# Substitutions in a nanobody against a Lupinus knottin

An arginine on the helix of the target, a scorpion toxin-like knottin from Lupinus, stood between two kinds of surface: polar side chains on the preceding turns, and hydrophobic ones continuing onto the strands. The structures and binding effects described here were all inferred by computation, and none was observed experimentally.

Target sequence: MAEAFVKKMTLFIVVTLLVWKIQPAECNALNYPLSPCSQPDCMDNCKRILRELYIIGFCANISSCICIYI

Starting nanobody: QVQLQESGGGLVQPGGSLRLSCAASGSISGILAMGWYRQDPGKGRELVALIFNSGTLIYAGSVKGRFTISRDNAKNTVYLEMSSLKPEDTAVYYCNAAEETSSSGIEDFWGQGTQVTVSS

Co-folded model of the target and the binder:
């Protein structure tokens, strides 16, 4: 009981510290209305908006474009 | 079609603050987003901050936490509050209005640009 609790607390602390200290390259998301949404239009618009920060663009649905950027 | 009137640039010391303003007029009903890009000589324009008509805000990582974009819808004006300015922030800042076209593309409208210089 006490050993399992200590292991859980230790794991939580280690994971929390790793998340805080070792952040992967941050990716951000922009979601904006585009109706109708097509993959080429969404991708082109994301590139135009985000320029060098652009990673990828894709439609979430027929009326929504998602841009991922750094 | 869309006219953009910029103001607020200038010379400031490192750690200083500036406020840029950009007022939109003309055919503004189709504007999807407004904000700011910046450009060094010989380079392309790079995103600084945008505010979408939905209220969504985006910032370049290099300015996040130091710059704040906001909009006054009654005046169709966006503001960029720049604080903790660094020499690396030196650039020509362009107001941008992004309008959605009938073919689901984006058309950009640009202000004339305002110089921001951060130098000791």
């Amino acid at each position: 009981m006490a050993e399992a609790f200590v292991k859980k607390m230790t794991l939580f602390i280690v994971v929390t510290l790793l998340v805080w200290k070792i952040q992967p390259a941050e990716c951000n998301a922009l979601n904006y209305p585009l109706s109708p949404c097509s993959q080429p239009d969404c991708m082109d618009n994301c590139k135009r908006i985000l320029r060098e920060l652009y990673i990828i663009g894709f439609c979430a649905n027929i009326s929504s474009c998602i841009c991922i950027y750094i | 079609q869309v006219q953009l009137q910029e103001s607020g640039g200038g010379l400031v010391q490192p750690g200083g603050s500036l406020r840029l303003s950009c007022a939109a007029s003309g055919s503004i009903s189709g504007i999807l987003a407004m904000g700011w890009y910046r450009q060094d000589p010989g380079k392309g324009r790079e995103l600084v901050a945008l505010i979408f008509n939905s209220g969504t805000l985006i910032y370049a990582g290099s300015v996040k936490g130091r710059f704040t974009i906001s909009r006054d819808n009654a005046k169709n004006t966006v503001y960029l509050e720049m604080s903790s300015l660094k020499p690396e922030d030196t650039a020509v800042y362009y107001c941008n209005a992004a309008e959605e076209t009938s073919s689901s593309g984006i058309e950009d409208f640009w202000g004339q640009g305002t110089q921001v210089t951060v130098s000791s």

Residues were numbered sequentially along each chain, without an antibody scheme. Initially, binder L32 in CDR1 and F52 and I58 in CDR2 covered the target strand residues L30, Y32 and Y69. Framework Y37, E46 and L47 met the target from I49 to L53, while CDR3 reached target N45, R48 and R51. Each step modified the best design so far, called the parent.

## L32V+Y59E+S104I+G105S

With these substitutions engineered in, the nanobody was predicted to be a far looser partner. In the parent, L32 had rested against target Y32, and the S104 backbone had hydrogen-bonded to target N45. The variant could not be placed reliably, so the cause remained unresolved.

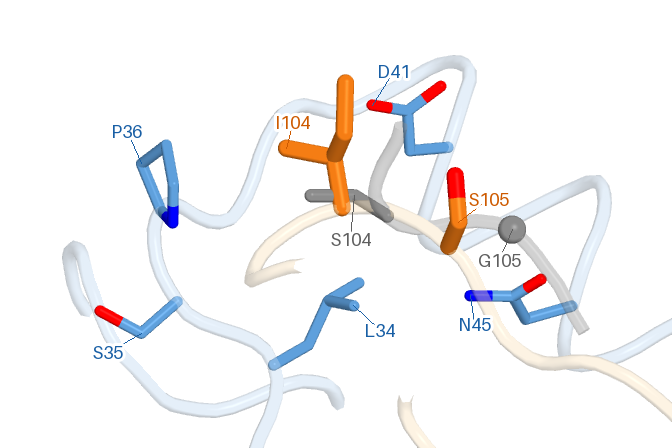
S104I+G105S near target L34, S35, P36, D41 and N45, with old side chains gray, new ones orange and target residues blue. Here and below, any dashes link polar atoms that lie close in one sampled model; the discussion ignores those that don't recur across predictions.

## I106Y

Following I106Y in CDR3, the nanobody was expected to bind more weakly. The tyrosine kept the contact with target N45 and the backbone hydrogen bond to R48, and added contacts with target Y32 and the P33 backbone. It no longer packed against R48, however, a loss that may have outweighed those gains.

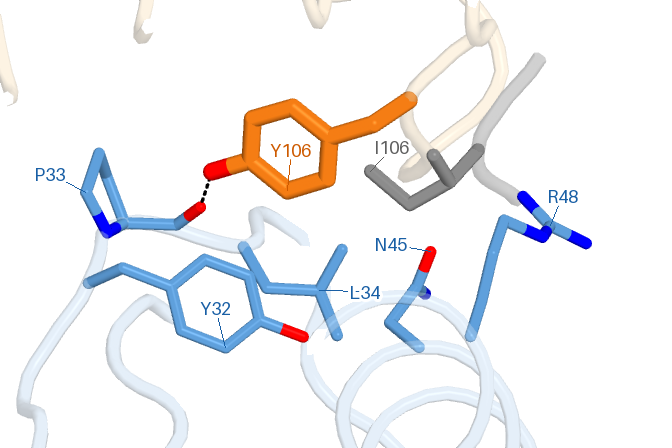
I106Y beside target Y32, P33, L34, N45 and R48.

## F52Y+E100R+S104R+I106Y

Carrying these substitutions, the modelled complex appeared far less stable than the parent's. Binder F52 had lain against target L30 and Y32, but the new arrangement was uncertain. The set included the already unfavorable I106Y, and its two arginines may have been repelled by the basic end of the target helix.

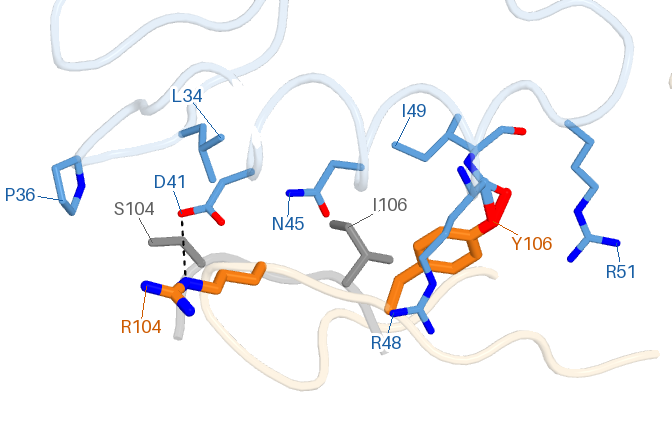
I106Y+S104R with target residues including D41, N45, R48 and R51.

## L50A+I58T+Y59R+D108N

Against the parent, this variant lost heavily on predicted affinity. Binder I58 had contacted target L30 and Y69, and binder D108 had formed a salt bridge with target R51. Removing hydrophobic bulk and that charge plausibly hurt, although no dependable structure showed how.

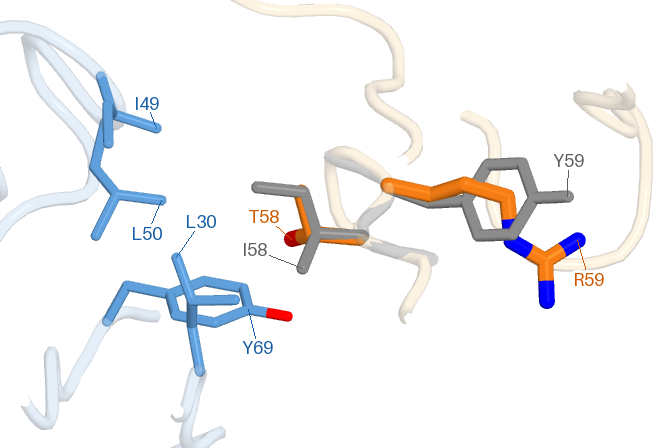
I58T+Y59R laid onto the parent's pose, near target L30, I49, L50 and Y69.

## E107P

With E107P in CDR3, the nanobody was predicted to remain an essentially unchanged partner. Neither side chain touched the target consistently. Elsewhere, binder I58 gained contact with target L50, while two packing contacts and the salt bridge to target R51 disappeared. The parent was retained.

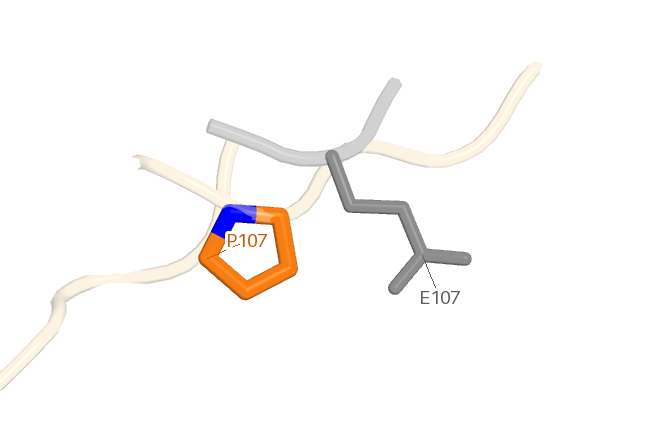
E107P, with no target residue close enough to draw.

## Y59W

Following Y59W in CDR2, computed binding was about as strong as before, and the substitution was not kept. Both rings only grazed target Y69, suggesting that the larger one found little extra surface to bury. Binder L47 lost its contact with target L50.

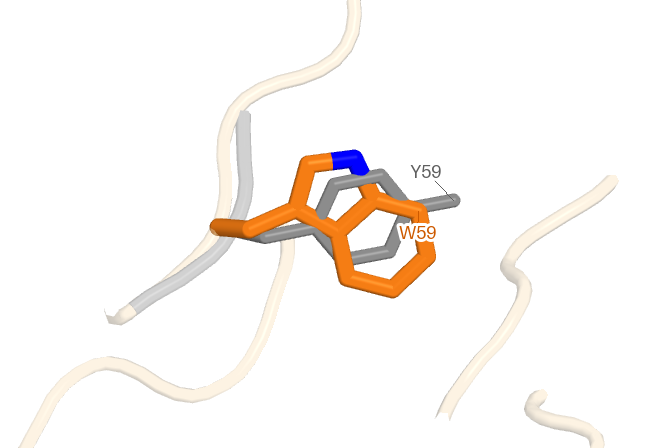
Y59W, with no target residue within drawing distance.

## I58R+Y59E+S104I+G105D

Carrying this set, the computed complex appeared much less stable and had no well-defined geometry. Arginine placed a charge where binder I58 had met target L30 and Y69, probably a poor match for that nonpolar patch. The accompanying substitutions could also have been responsible.

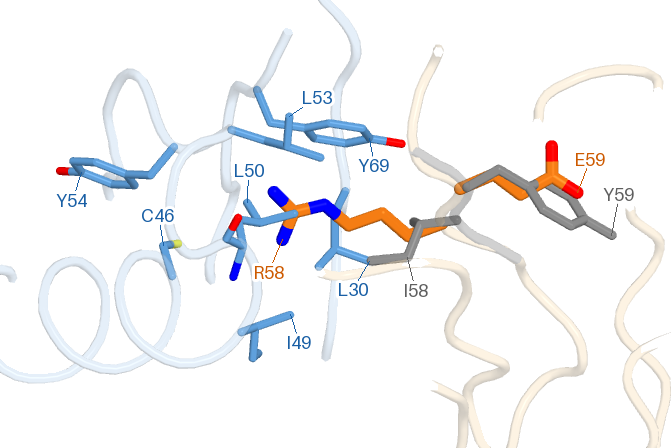
I58R+Y59E superimposed on the parent's pose, with target residues including L30, I49, L50 and Y69.

## T56D+I58L+S103D+G105D

Against the parent, this variant fell far behind on predicted affinity. Binder T56 had skirted target L30, and binder S103 target D41, so the aspartates may have faced a hydrophobic neighbor and a like charge. Without a trustworthy placement, this remained conjecture.

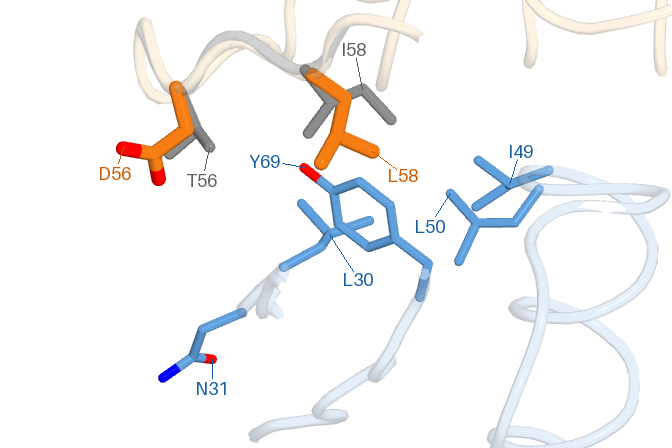
I58L+T56D laid onto the parent's pose, near target L30, N31, I49, L50 and Y69.

## L50I+Y59M+S103I+G105A

Once these substitutions were introduced, the nanobody was expected to be a much looser partner. All four original residues had made only glancing contact, and the variant could not be positioned with confidence. The contacts did not explain the loss.

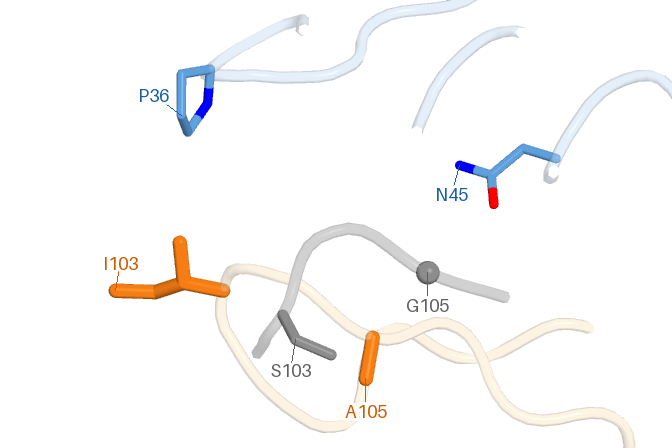
S103I+G105A overlaid on the parent's pose, beside target P36 and N45.

## L32F+Y59I+S103V+G105A

Following this combination, modelled binding was weaker, and it was unclear whether binder F32 preserved the leucine's contact with target Y32. As in the earlier variants lacking G105, CDR3 may have lost a backbone shape that glycine allows, but that substitution was never isolated.

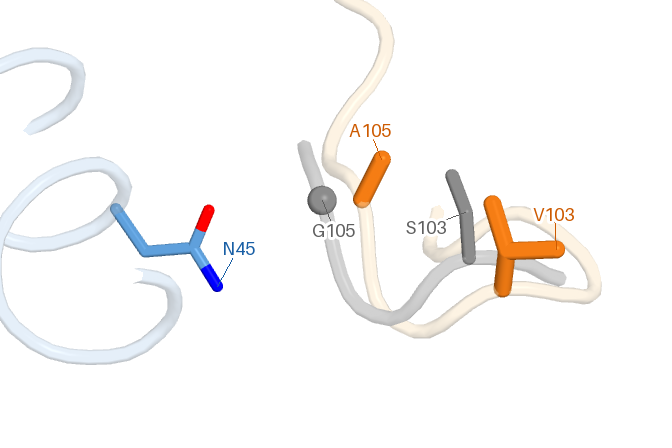
S103V+G105A beside target N45.

## E100Y

Carrying E100Y, the modelled complex appeared more stable, and the variant became the parent. The CDR3 glutamate had only brushed target P33, L34 and S35, whereas tyrosine lay against P33 and hydrogen-bonded to its backbone. Aromatic rings pair well with proline, which probably helped.

Binder I58 also gained contact with target L50, and I106 with target Y32. In exchange, binder L47 left target L53, F52 left target Y32, and S104 lost its hydrogen bond to target N45.

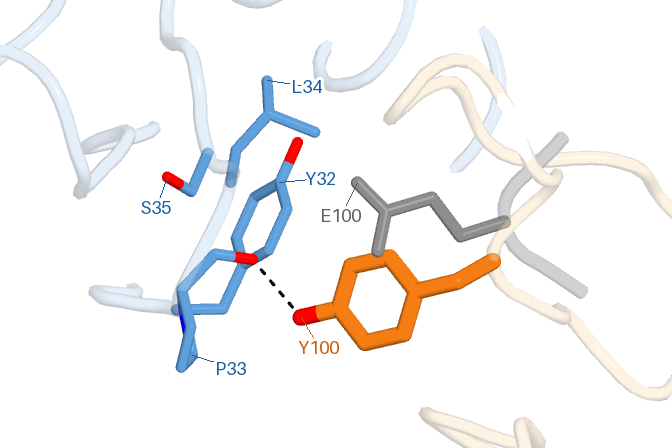
E100Y alongside target Y32, P33, L34 and S35.

## F52Y+Y100R+T101S+I106Y

Against the new parent, this variant lost by a wide margin on computed affinity. It removed the ring that had engaged target P33 and repeated I106Y. Either could have contributed, but the new contacts were too uncertain to interpret.

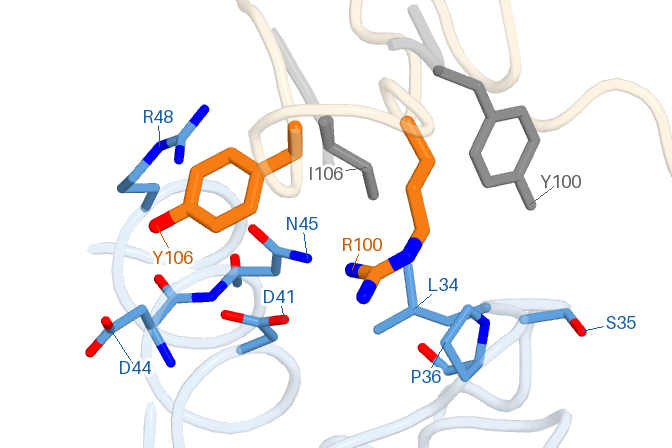
I106Y+Y100R laid onto the parent's pose, with target residues including L34, D41, N45 and R48.

## L32M+Y100R+S104I+D108E

With these substitutions built in, the nanobody was predicted to be a far looser partner. Binder L32 had touched target Y32, Y100 had held target P33, and D108 had by now paired with target R48. Disturbing all three may have been too much, even with the acidic charge preserved; no reliable arrangement emerged.

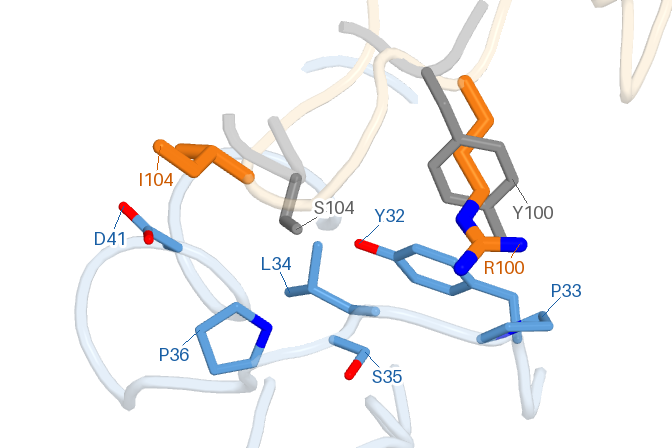
S104I+Y100R near target Y32 through P36 and D41.

## L50I+A98D+T101R+E107P

Following these substitutions, the nanobody was predicted to bind more strongly, and all four were carried forward. In CDR3, A98 had made no steady contact, but D98 hydrogen-bonded to target Y32 and formed a salt bridge with target R48. Binder I50 and R101 touched the target only lightly, and P107 made no lasting contact.

A short carboxylate linking strand and helix was therefore the likeliest contributor, although it was not tested alone. The nanobody also shifted: its L32 reached target P33, Y100 lost its hydrogen bond, and I106 withdrew from target Y32 and N45.

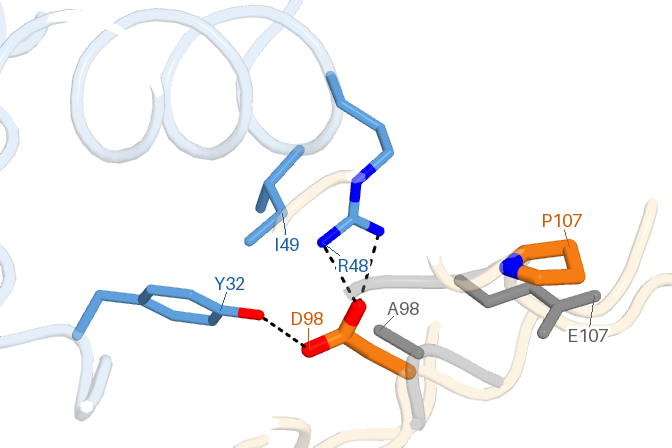
A98D+E107P with target Y32, R48 and I49.

## S103G

Carrying S103G, the computed complex appeared about as stable as that of the parent, which was retained. The CDR3 serine had made no steady contact and glycine merely brushed target L34, so little seemed to depend on this side chain.

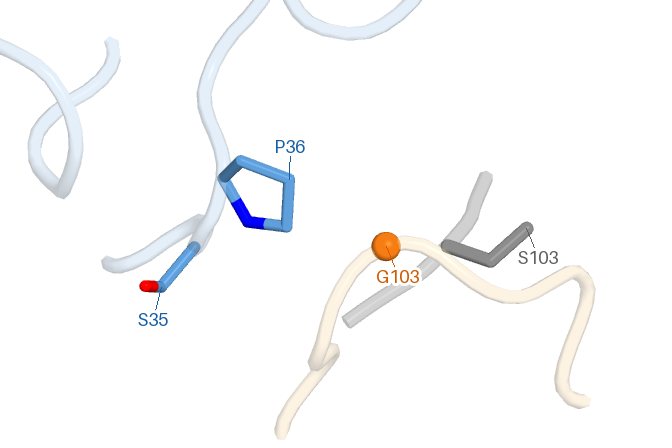
S103G near target S35 and P36.

## S102M

Against the parent, S102M roughly tied on predicted affinity and was not adopted. Both CDR3 side chains just skimmed target S35 and P36, which apparently offered methionine no pocket to fill.

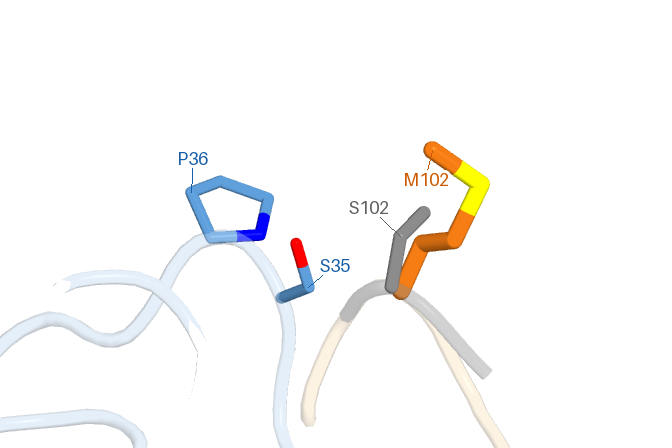
S102M near target S35 and P36.

## E99R+Y100G+S102M+P107Y

With these CDR3 substitutions engineered in, the nanobody was predicted to be a tighter partner, and it became the parent. Unlike proline, binder Y107 settled against target L34, N45 and R48, where a ring could cover both the leucine and the arginine's long side chain. G100 gave up the packing against target P33, while R99 and M102 made no steady contact.

Binder R101 gained a salt bridge with target D41 and a hydrogen bond to the target P36 backbone, as binder S104 lost its bond to D41. Glycine may have let the loop rearrange, but the gain could be credited only to the whole set.

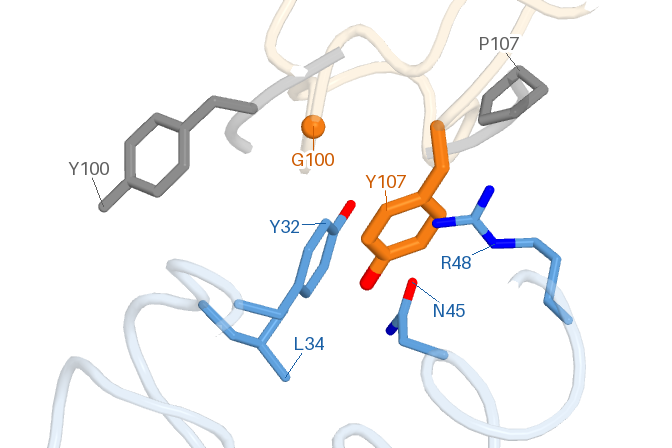
P107Y+Y100G with the old binder laid onto the new pose, beside target Y32, L34, N45 and R48.

## I50F

Following I50F in CDR2, the nanobody was expected to bind far more weakly. Isoleucine had lightly touched target I49, whereas phenylalanine made no steady contact. Binder F52 replaced L32 against target Y32, R101 lost its bond to target P36, and Y107 left target N45. These scattered changes suggested that the bulky ring displaced neighboring loops.

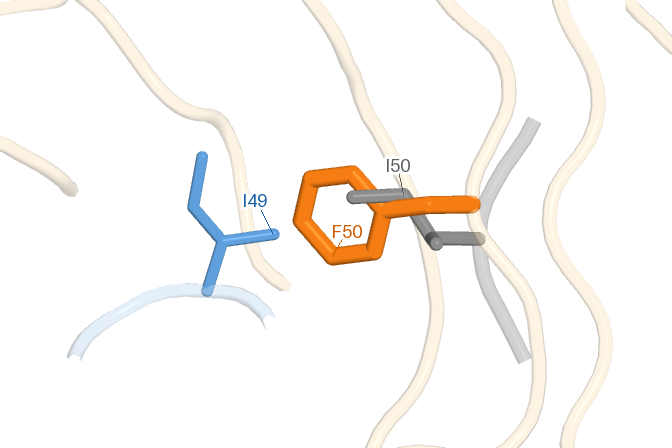
I50F beside target I49.

## L50I+A98D+E99R+E100G+T101R+S102M+E107Y

The best design carried these substitutions relative to the start. It was predicted to bind far better than the starting nanobody, with a confidently modelled interface.

Final sequence: QVQLQESGGGLVQPGGSLRLSCAASGSISGILAMGWYRQDPGKGRELVAIIFNSGTLIYAGSVKGRFTISRDNAKNTVYLEMSSLKPEDTAVYYCNADRGRMSSGIYDFWGQGTQVTVSS

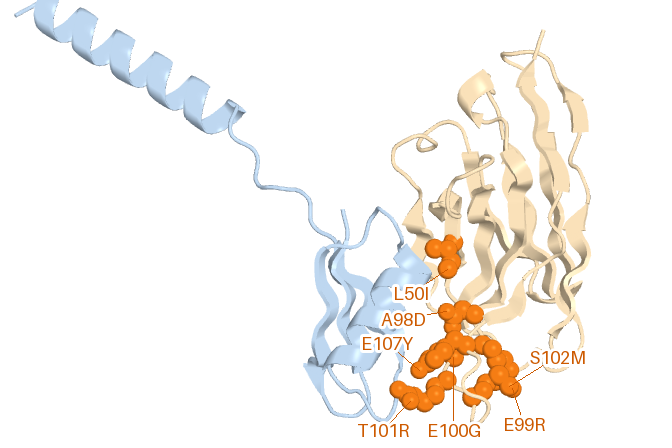
The final complex, with the target pale blue, the binder pale orange and side chains differing from the start as orange spheres.

The predictions favored hydrophobic coverage of the target's strands and helix end: binder L32 on target Y32, F52 on target L30, I58 on target L30, L50 and Y69, and L47 on target L50. Framework Y37 supplied both packing and a hydrogen bond to the target I49 backbone. In CDR3, they favored acids at 98 and 108 around target R48, an arginine at 101 reaching target D41, and an aromatic ring at 107 over target L34, N45 and R48, although these preferences rested on combined substitutions. Tyrosine at binder position 100 helped alone but was dispensable in the final loop.

The computed results argued against aromatic bulk at binder position 50 and, in the starting loop, tyrosine at 106. More tentatively, they disfavored replacing binder I58, S104 or G105, which were changed only in groups. Enlarging the peripheral binder side chains at 59 or 102 alone brought no predicted benefit.